The surface that this minibinder covers on its target, a starvation-inducible DNA-binding protein from Gammaproteobacteria, is formed mainly by two helical stretches and the loop residues beside them. It combines a nonpolar patch with several acidic and basic side chains. All structures and binding effects described here come from computation, and none has been measured in a laboratory.

Target sequence: MKDVISQLSILLADTYALYLKTQNYHWHVKGAQFKALHELFERQYQELAEAVDEVAERILILGHKAPATFNEYNQLKRVKDGNSGISANEMVKELANDHGTLIKDLNQSLKLAQEQADEGTVTLLSDRIAAHEKSRWMLSASSEA

Starting binder, 67 residues: SEDEIRITRAFMRGADGYMAYLRGEIAALANNDSGRAEHVKAKNRGMIADAASLHAELQEILADLLQ

Predicted starting complex, target first:
Amino acid sequence: MKDVISQLSILLADTYALYLKTQNYHWHVKGAQFKALHELFERQYQELAEAVDEVAERILILGHKAPATFNEYNQLKRVKDGNSGISANEMVKELANDHGTLIKDLNQSLKLAQEQADEGTVTLLSDRIAAHEKSRWMLSASSEA
Amino acid sequence: SEDEIRITRAFMRGADGYMAYLRGEIAALANNDSGRAEHVKAKNRGMIADAASLHAELQEILADLLQ
């Protein structure tokens, strides 16, 4: 049976993993998209870094310890590690798909928090959904080039 | 290069489209004064500001490319 704490812990791990993956791609992106993507990826991993803190603090507010080691994050995360050797277009596609997967998982966790009348968690999860939708929208803009 | 210019303009159009989308959501909630609706409107205003900042940075990139 899923519970809110276990779902927030997985979200924390995935948020951290996506932060690192976006930072990886910020460092390694090449080609004609470099200037735009270098800027976009930086803004996105900075937002994810803030999100890590917000999710971890929610777990603490709910009275539990937050996972806080690389080993714990590796065990919990579902976001796959980035590959620095892929093309800019592939980087964008991977990140957009990862944001999409998080949105699906967030909606499931949102439903669980709503069932428990946990409005603080509902607010956090709703804000995370909107943030991931924003990031996916901007990543998708590059595919129109 | 021409490719760099084209791509930068595509991202600027993306940012413009996103801001328009968020303004539409704020407008749809204009007569809703619930705490939830006020929270959403405030978050959307913040995201509009962030997207405008990105657009401004992309404009600077574009200006450099056009020199």

The binder's first helix lies against the target's Ala36, Leu37, Trp137 and Met138. Its second helix runs past the target's charged Asp127, Lys134, Arg43 and Glu39. Each variant is made from, and compared with, the template, meaning the best design so far. Mutations carry forward only when a variant becomes the new template.

## Variant 1: F11L/E57R

The F11L/E57R variant is predicted to bind more tightly than the starting design and becomes the template. In the first helix, Leu11 keeps the phenylalanine's contacts with target Ala36, Met138 and Ser142 but gives up Leu37, Leu40 and Ala141. In the second, Glu57 sits close to another negative charge, target Glu39, whereas Arg57 forms a salt bridge with it. Relief of that repulsion is a plausible source of the gain, although this pair alone cannot separate the two mutations.

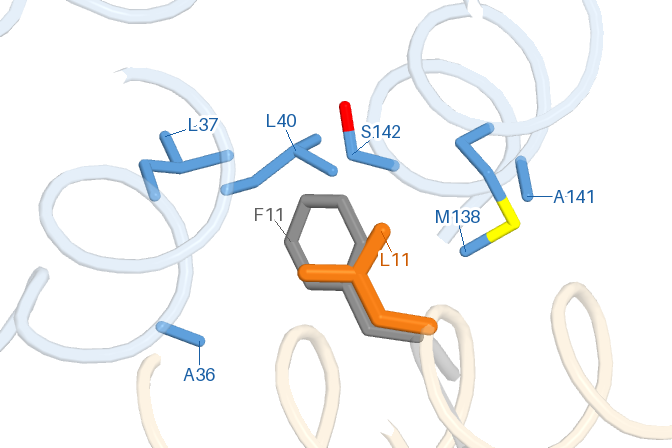
F11L is shown with the old side chain in gray, the new one in orange, and target Ala36, Leu37, Leu40, Met138, Ala141 and Ser142 in blue. Dashes in these pictures mark polar contacts in a single prediction; the text counts only contacts that most of the models share.

## Variant 2: R6G

R6G leaves predicted binding about the same. Arg6, in the first helix, rests against the target's last residue, Ala145, and hydrogen-bonds to its backbone, while glycine hardly reaches it. Chain ends are often mobile, which may be why this contact is worth so little.

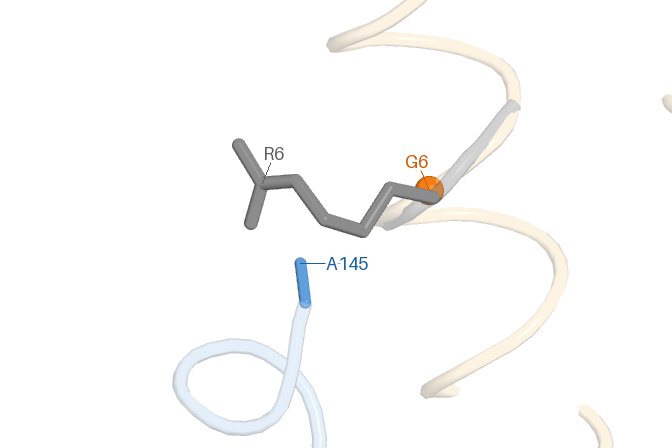
R6G is shown beside target Ala145.

## Variant 3: E4D/S53D

The calculation neither favors nor disfavors E4D/S53D. Binder Glu4 hydrogen-bonds to the backbone of target Gln33 and Phe34; the shorter aspartate keeps the bond to Phe34 and makes a backbone-to-backbone bond with Ala32. In the second helix, Asp53 replaces serine's hydrogen bond to target Arg43 with a salt bridge. A new charge pair need not help, since both partners must shed some water to form it.

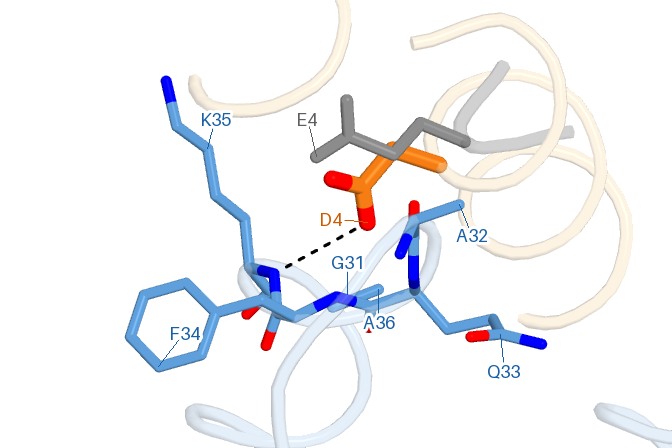
E4D appears with the target segment from Gly31 to Ala36.

## Variant 4: K43R

K43R is predicted to stabilize the complex and is carried forward. The binder's Lys43, in the second helix, only lies against target Asp127. Arginine forms a salt bridge with that aspartate and also reaches target Ala130, which binder Met47 now touches too. The charge is unchanged, so the advantage probably comes from the reach and hydrogen-bonding geometry of arginine's guanidinium group.

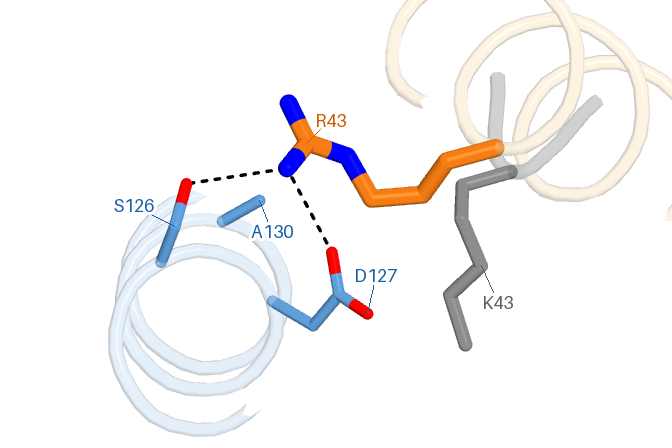
K43R is drawn with target Ser126, Asp127 and Ala130.

## Variant 5: E4R/R43P

With E4R/R43P, the design is predicted to bind far more weakly. In the template, Glu4 holds the target loop at Gln33 and Phe34, and binder Arg43 pairs with target Asp127. The variant cannot be placed reliably on the target, so its contacts are unknown. Proline would remove the salt bridge and could distort the second helix, but the charge reversal at position 4 may also contribute.

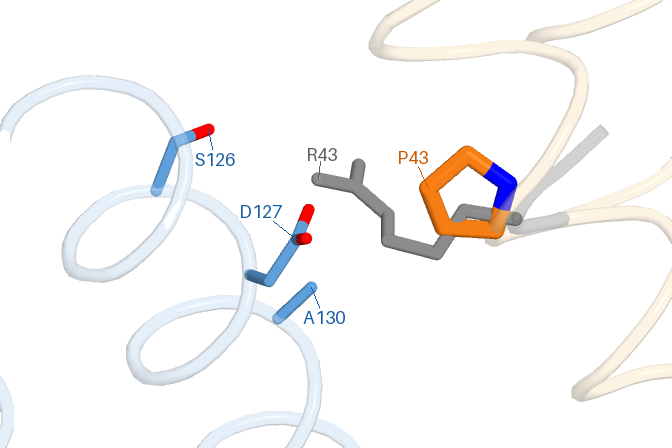
R43P is laid onto the template's pose, near target Ser126, Asp127 and Ala130.

## Variant 6: M47Q/R57K

M47Q/R57K is predicted to bind about as well as the template. Binder Met47 touches target Ala130 and Lys134, and glutamine retains only Lys134. Binder Lys57 stays against target Glu39 but lacks arginine's salt bridge. Neither lost interaction in the second helix appears essential.

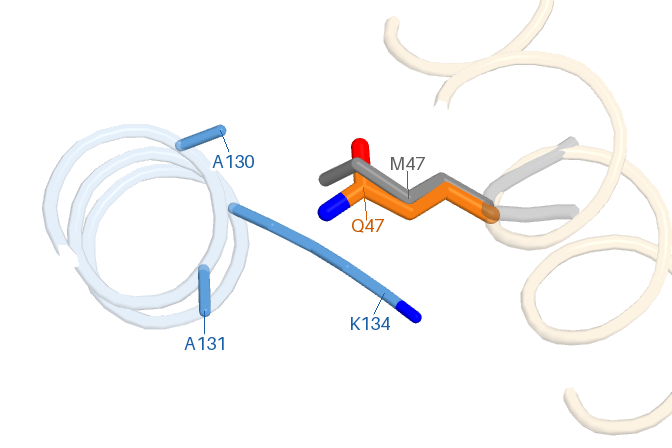
M47Q is shown with target Ala130, Ala131 and Lys134.

## Variant 7: E4A/S53E

E4A/S53E makes no appreciable difference to predicted binding. Alanine at binder position 4 still touches target Gln33 but loses both the contact and the backbone hydrogen bond with Phe34. Glu53, like aspartate earlier, turns the hydrogen bond to target Arg43 into a salt bridge. Either both effects are small or they offset each other.

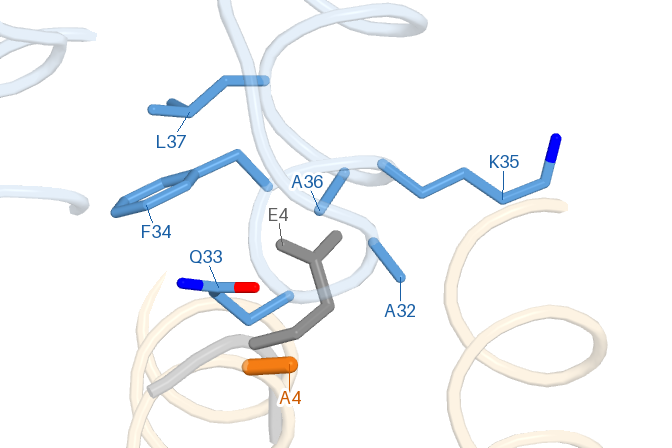
E4A appears beside target residues Ala32 to Leu37.

## Variant 8: A15K

A15K is strongly disfavored by the calculation. Ala15, in the first helix, sits against target Met138. Lysine does too, and binder Tyr21 gains a contact with target Trp137, so the contacts alone do not explain the loss. A reasonable inference is that a site suited to a methyl group cannot comfortably hold a long side chain, especially a charged one.

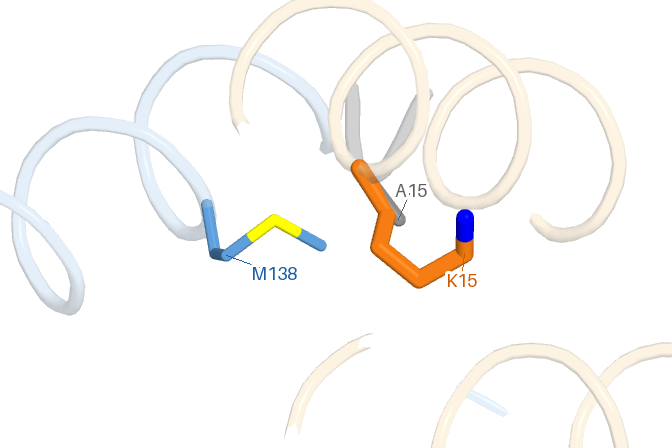
A15K is drawn next to target Met138.

## Variant 9: R57K

On its own, R57K is predicted to leave the stability of the complex essentially unchanged. Lysine again touches target Glu39 without the salt bridge, and it also avoids arginine's close approach to the like-charged target Lys35. This suggests that the particular bridge matters less than keeping a negative charge away from Glu39.

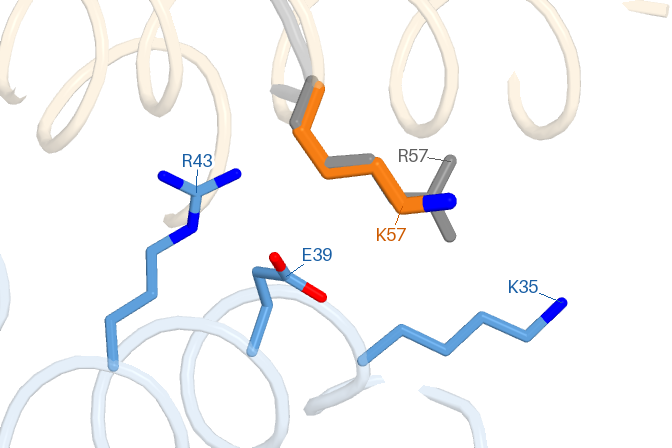
R57K is shown among target Lys35, Glu39 and Arg43.

## Variant 10: S1T/M47W

S1T/M47W is predicted to bind neither better nor worse. At the binder's N-terminus, serine only grazes target Gln33, and threonine makes no lasting contact. Trp47 adds target Ala131 to methionine's contacts with Ala130 and Lys134. However, binder His39 loses its packing against target Thr123, as does binder Arg43 against Asp127 and Ala130. The large ring may gain surface at its neighbors' expense.

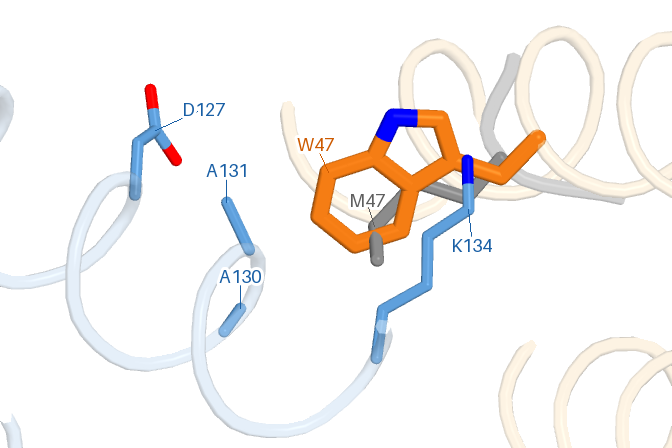
M47W appears with target Asp127, Ala130, Ala131 and Lys134.

## Variant 11: I7V

The calculation is largely indifferent to I7V. Ile7, in the first helix, touches target Phe34 and Leu37, while valine, one carbon smaller, reaches only Leu37. Elsewhere, the backbone of binder Met47 gains a hydrogen bond to target Lys134. Position 7 seems to tolerate a modest loss of nonpolar bulk.

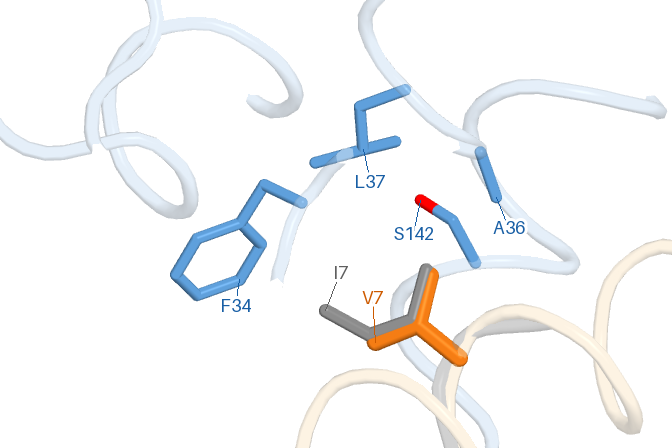
I7V is drawn with target Phe34, Ala36, Leu37 and Ser142.

## Variant 12: R36K/A51L

R36K/A51L is predicted to bind better, and both second-helix mutations enter the template. Binder Arg36 hydrogen-bonds to target Ser126, whereas lysine has no persistent partner. Binder Ala51 scarcely reaches target Lys134, but leucine fits against both Lys134 and Met138. Added nonpolar packing on the methionine and the lysine's hydrocarbon stem is the likelier explanation, though neither mutation is tested alone.

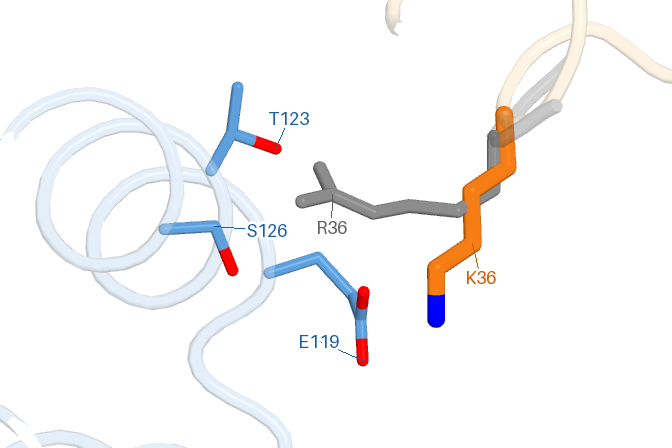
R36K is shown near target Glu119, Thr123 and Ser126.

## Variant 13: S53D/L58F

Predicted binding holds steady with S53D/L58F. Asp53 once more makes a salt bridge to target Arg43 in place of a hydrogen bond. Phe58 touches target Ala36 just as leucine does, and binder Ile61 now touches it as well. The aromatic ring finds no new partner, which may explain why extra size brings no evident benefit.

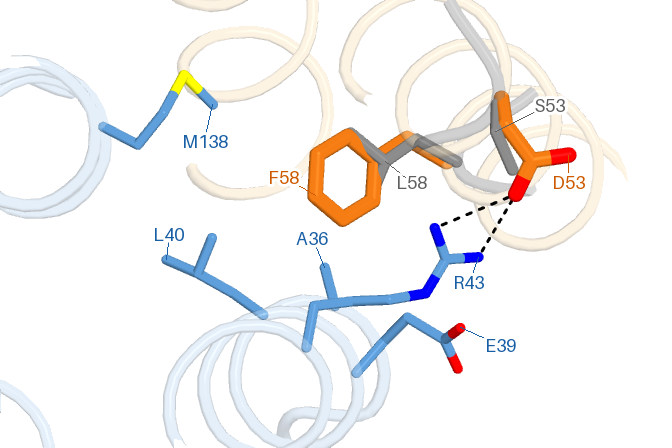
S53D/L58F appears with target Ala36, Glu39, Leu40, Arg43 and Met138.

## Variant 14: M47R

M47R is predicted to destabilize the complex severely. Methionine lies against target Ala130 and Lys134, but no dependable arrangement of the complex emerges with arginine. Variants carrying glutamine or tryptophan here are tolerated, so polarity or size alone is an unlikely cause. The positive charge is more suspect, since it would sit beside target Lys134 and one helical turn from the binder's own Arg43.

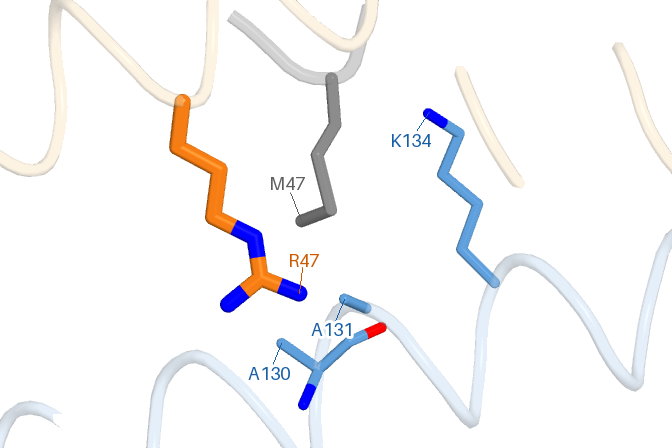
M47R is laid onto the template's pose, beside target Ala130, Ala131 and Lys134.

## Variant 15: L11F

L11F, which restores the starting residue, is predicted to bind about as tightly as the template. Phenylalanine keeps target Ala36 and Ser142, adds Leu37, Leu40 and Ala141, and loses Met138, while binder Glu4 and Ile7 shift their contacts along the target loop. That the two residues are interchangeable here points to E57R as the main contributor in variant 1, although the template has changed since then.

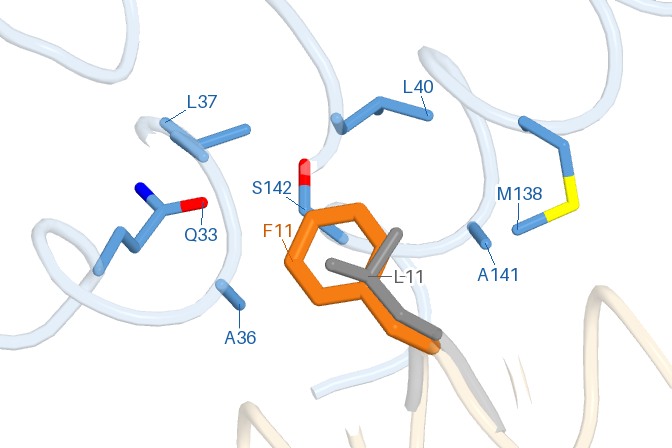
L11F is drawn with target residues including Ala36, Leu37, Leu40, Met138, Ala141 and Ser142.

## Variant 16: L11V/A15I

The L11V/A15I variant is predicted to bind worse. Val11 retains target Ser142 but loses leucine's contacts with Ala36 and Met138. Ile15 touches only Met138, as alanine does. The cause could be too little bulk at position 11, too much at 15, or both, and two beta-branched residues may also make the first helix less stable.

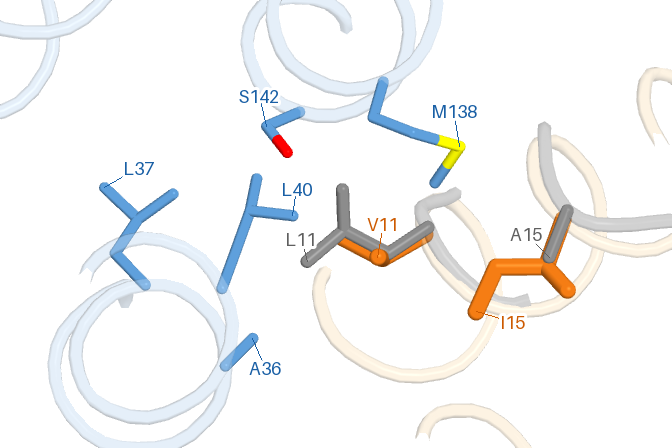
L11V/A15I is shown with target Ala36, Leu37, Leu40, Met138 and Ser142.

## Variant 17: M47W/D50E

M47W/D50E comes out level with the template in the calculation. Glu50 preserves aspartate's salt bridge to target Lys134 despite its extra length. Trp47 repeats its earlier trade, adding target Ala131 while binder Arg43 loses its packing against target Asp127 and Ala130.

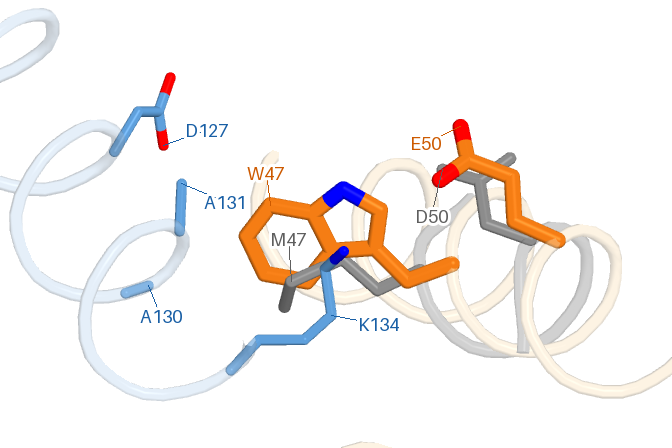
M47W/D50E appears beside target Asp127, Ala130, Ala131 and Lys134.

## Variant 18: M12I

M12I has essentially no effect on predicted binding. Neither methionine nor isoleucine keeps in contact with the target from this first-helix position, so the interface presumably has little to gain or lose.

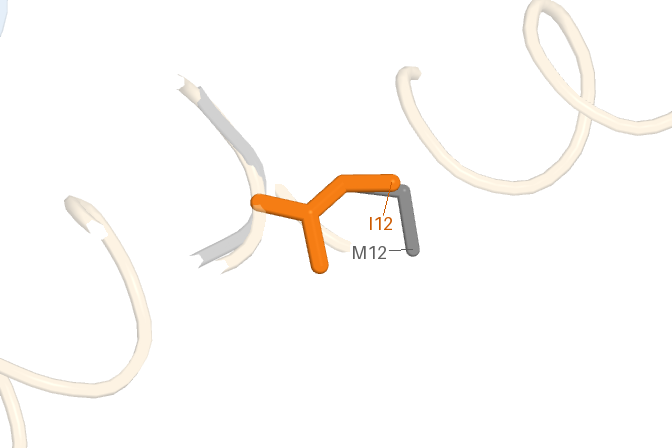
M12I is shown with no target residue near enough to be drawn.

## Variant 19: A15L/L54Q

A15L/L54Q is predicted to bind much more weakly. Leu15 still meets target Met138 and Gln54 still lies against target Arg43, but binder Leu51 loses its contact with Met138. A larger residue at position 15 may disturb the packing around that methionine, consistent with the lysine and isoleucine variants. The loss of nonpolar character at position 54 could share the blame.

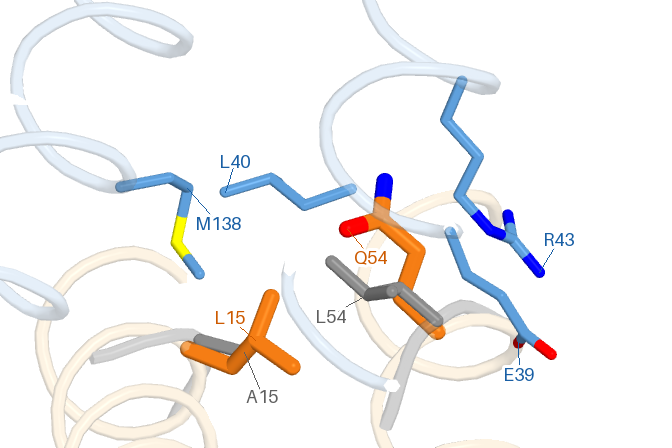
A15L/L54Q is drawn with target Glu39, Leu40, Arg43 and Met138.

## The design and its interface

The best design overall is variant 12, which carries F11L/R36K/K43R/A51L/E57R. It is predicted to bind far more tightly than the starting design, and its interface is modelled with confidence.

Final sequence: SEDEIRITRALMRGADGYMAYLRGEIAALANNDSGKAEHVKARNRGMIADLASLHARLQEILADLLQ

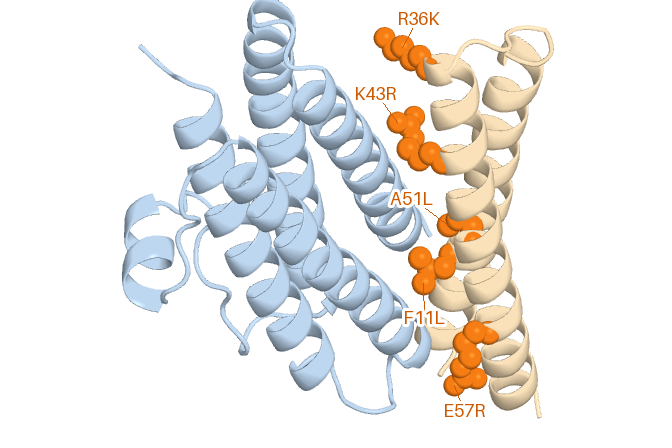
The whole final complex is shown with the target in pale blue, the binder in pale orange, and side chains that differ from the start as orange spheres.

The predictions favor a closely fitted nonpolar cluster around target Met138. On the binder, this means leucine or phenylalanine at position 11, a small alanine at 15 and probably leucine at 51. Binder Gly14 and Tyr18 meet the neighboring target Trp137, although no variant tests them.

Around that cluster, the calculation prefers complementary charges. Arginine at binder position 43 suits target Asp127, and either arginine or lysine at 57 suits target Glu39. Aspartate and glutamate at 50 both pair with target Lys134, while position 47 accepts uncharged side chains of several sizes. The changes tried at binder positions 1, 6, 7, 12, 53 and 58 bring no evident predicted gain.

The predictions argue against enlarging binder Ala15, placing a positive charge at 47 and, on the less direct evidence of paired mutations, an acid at 57 or a proline at 43 within the second helix.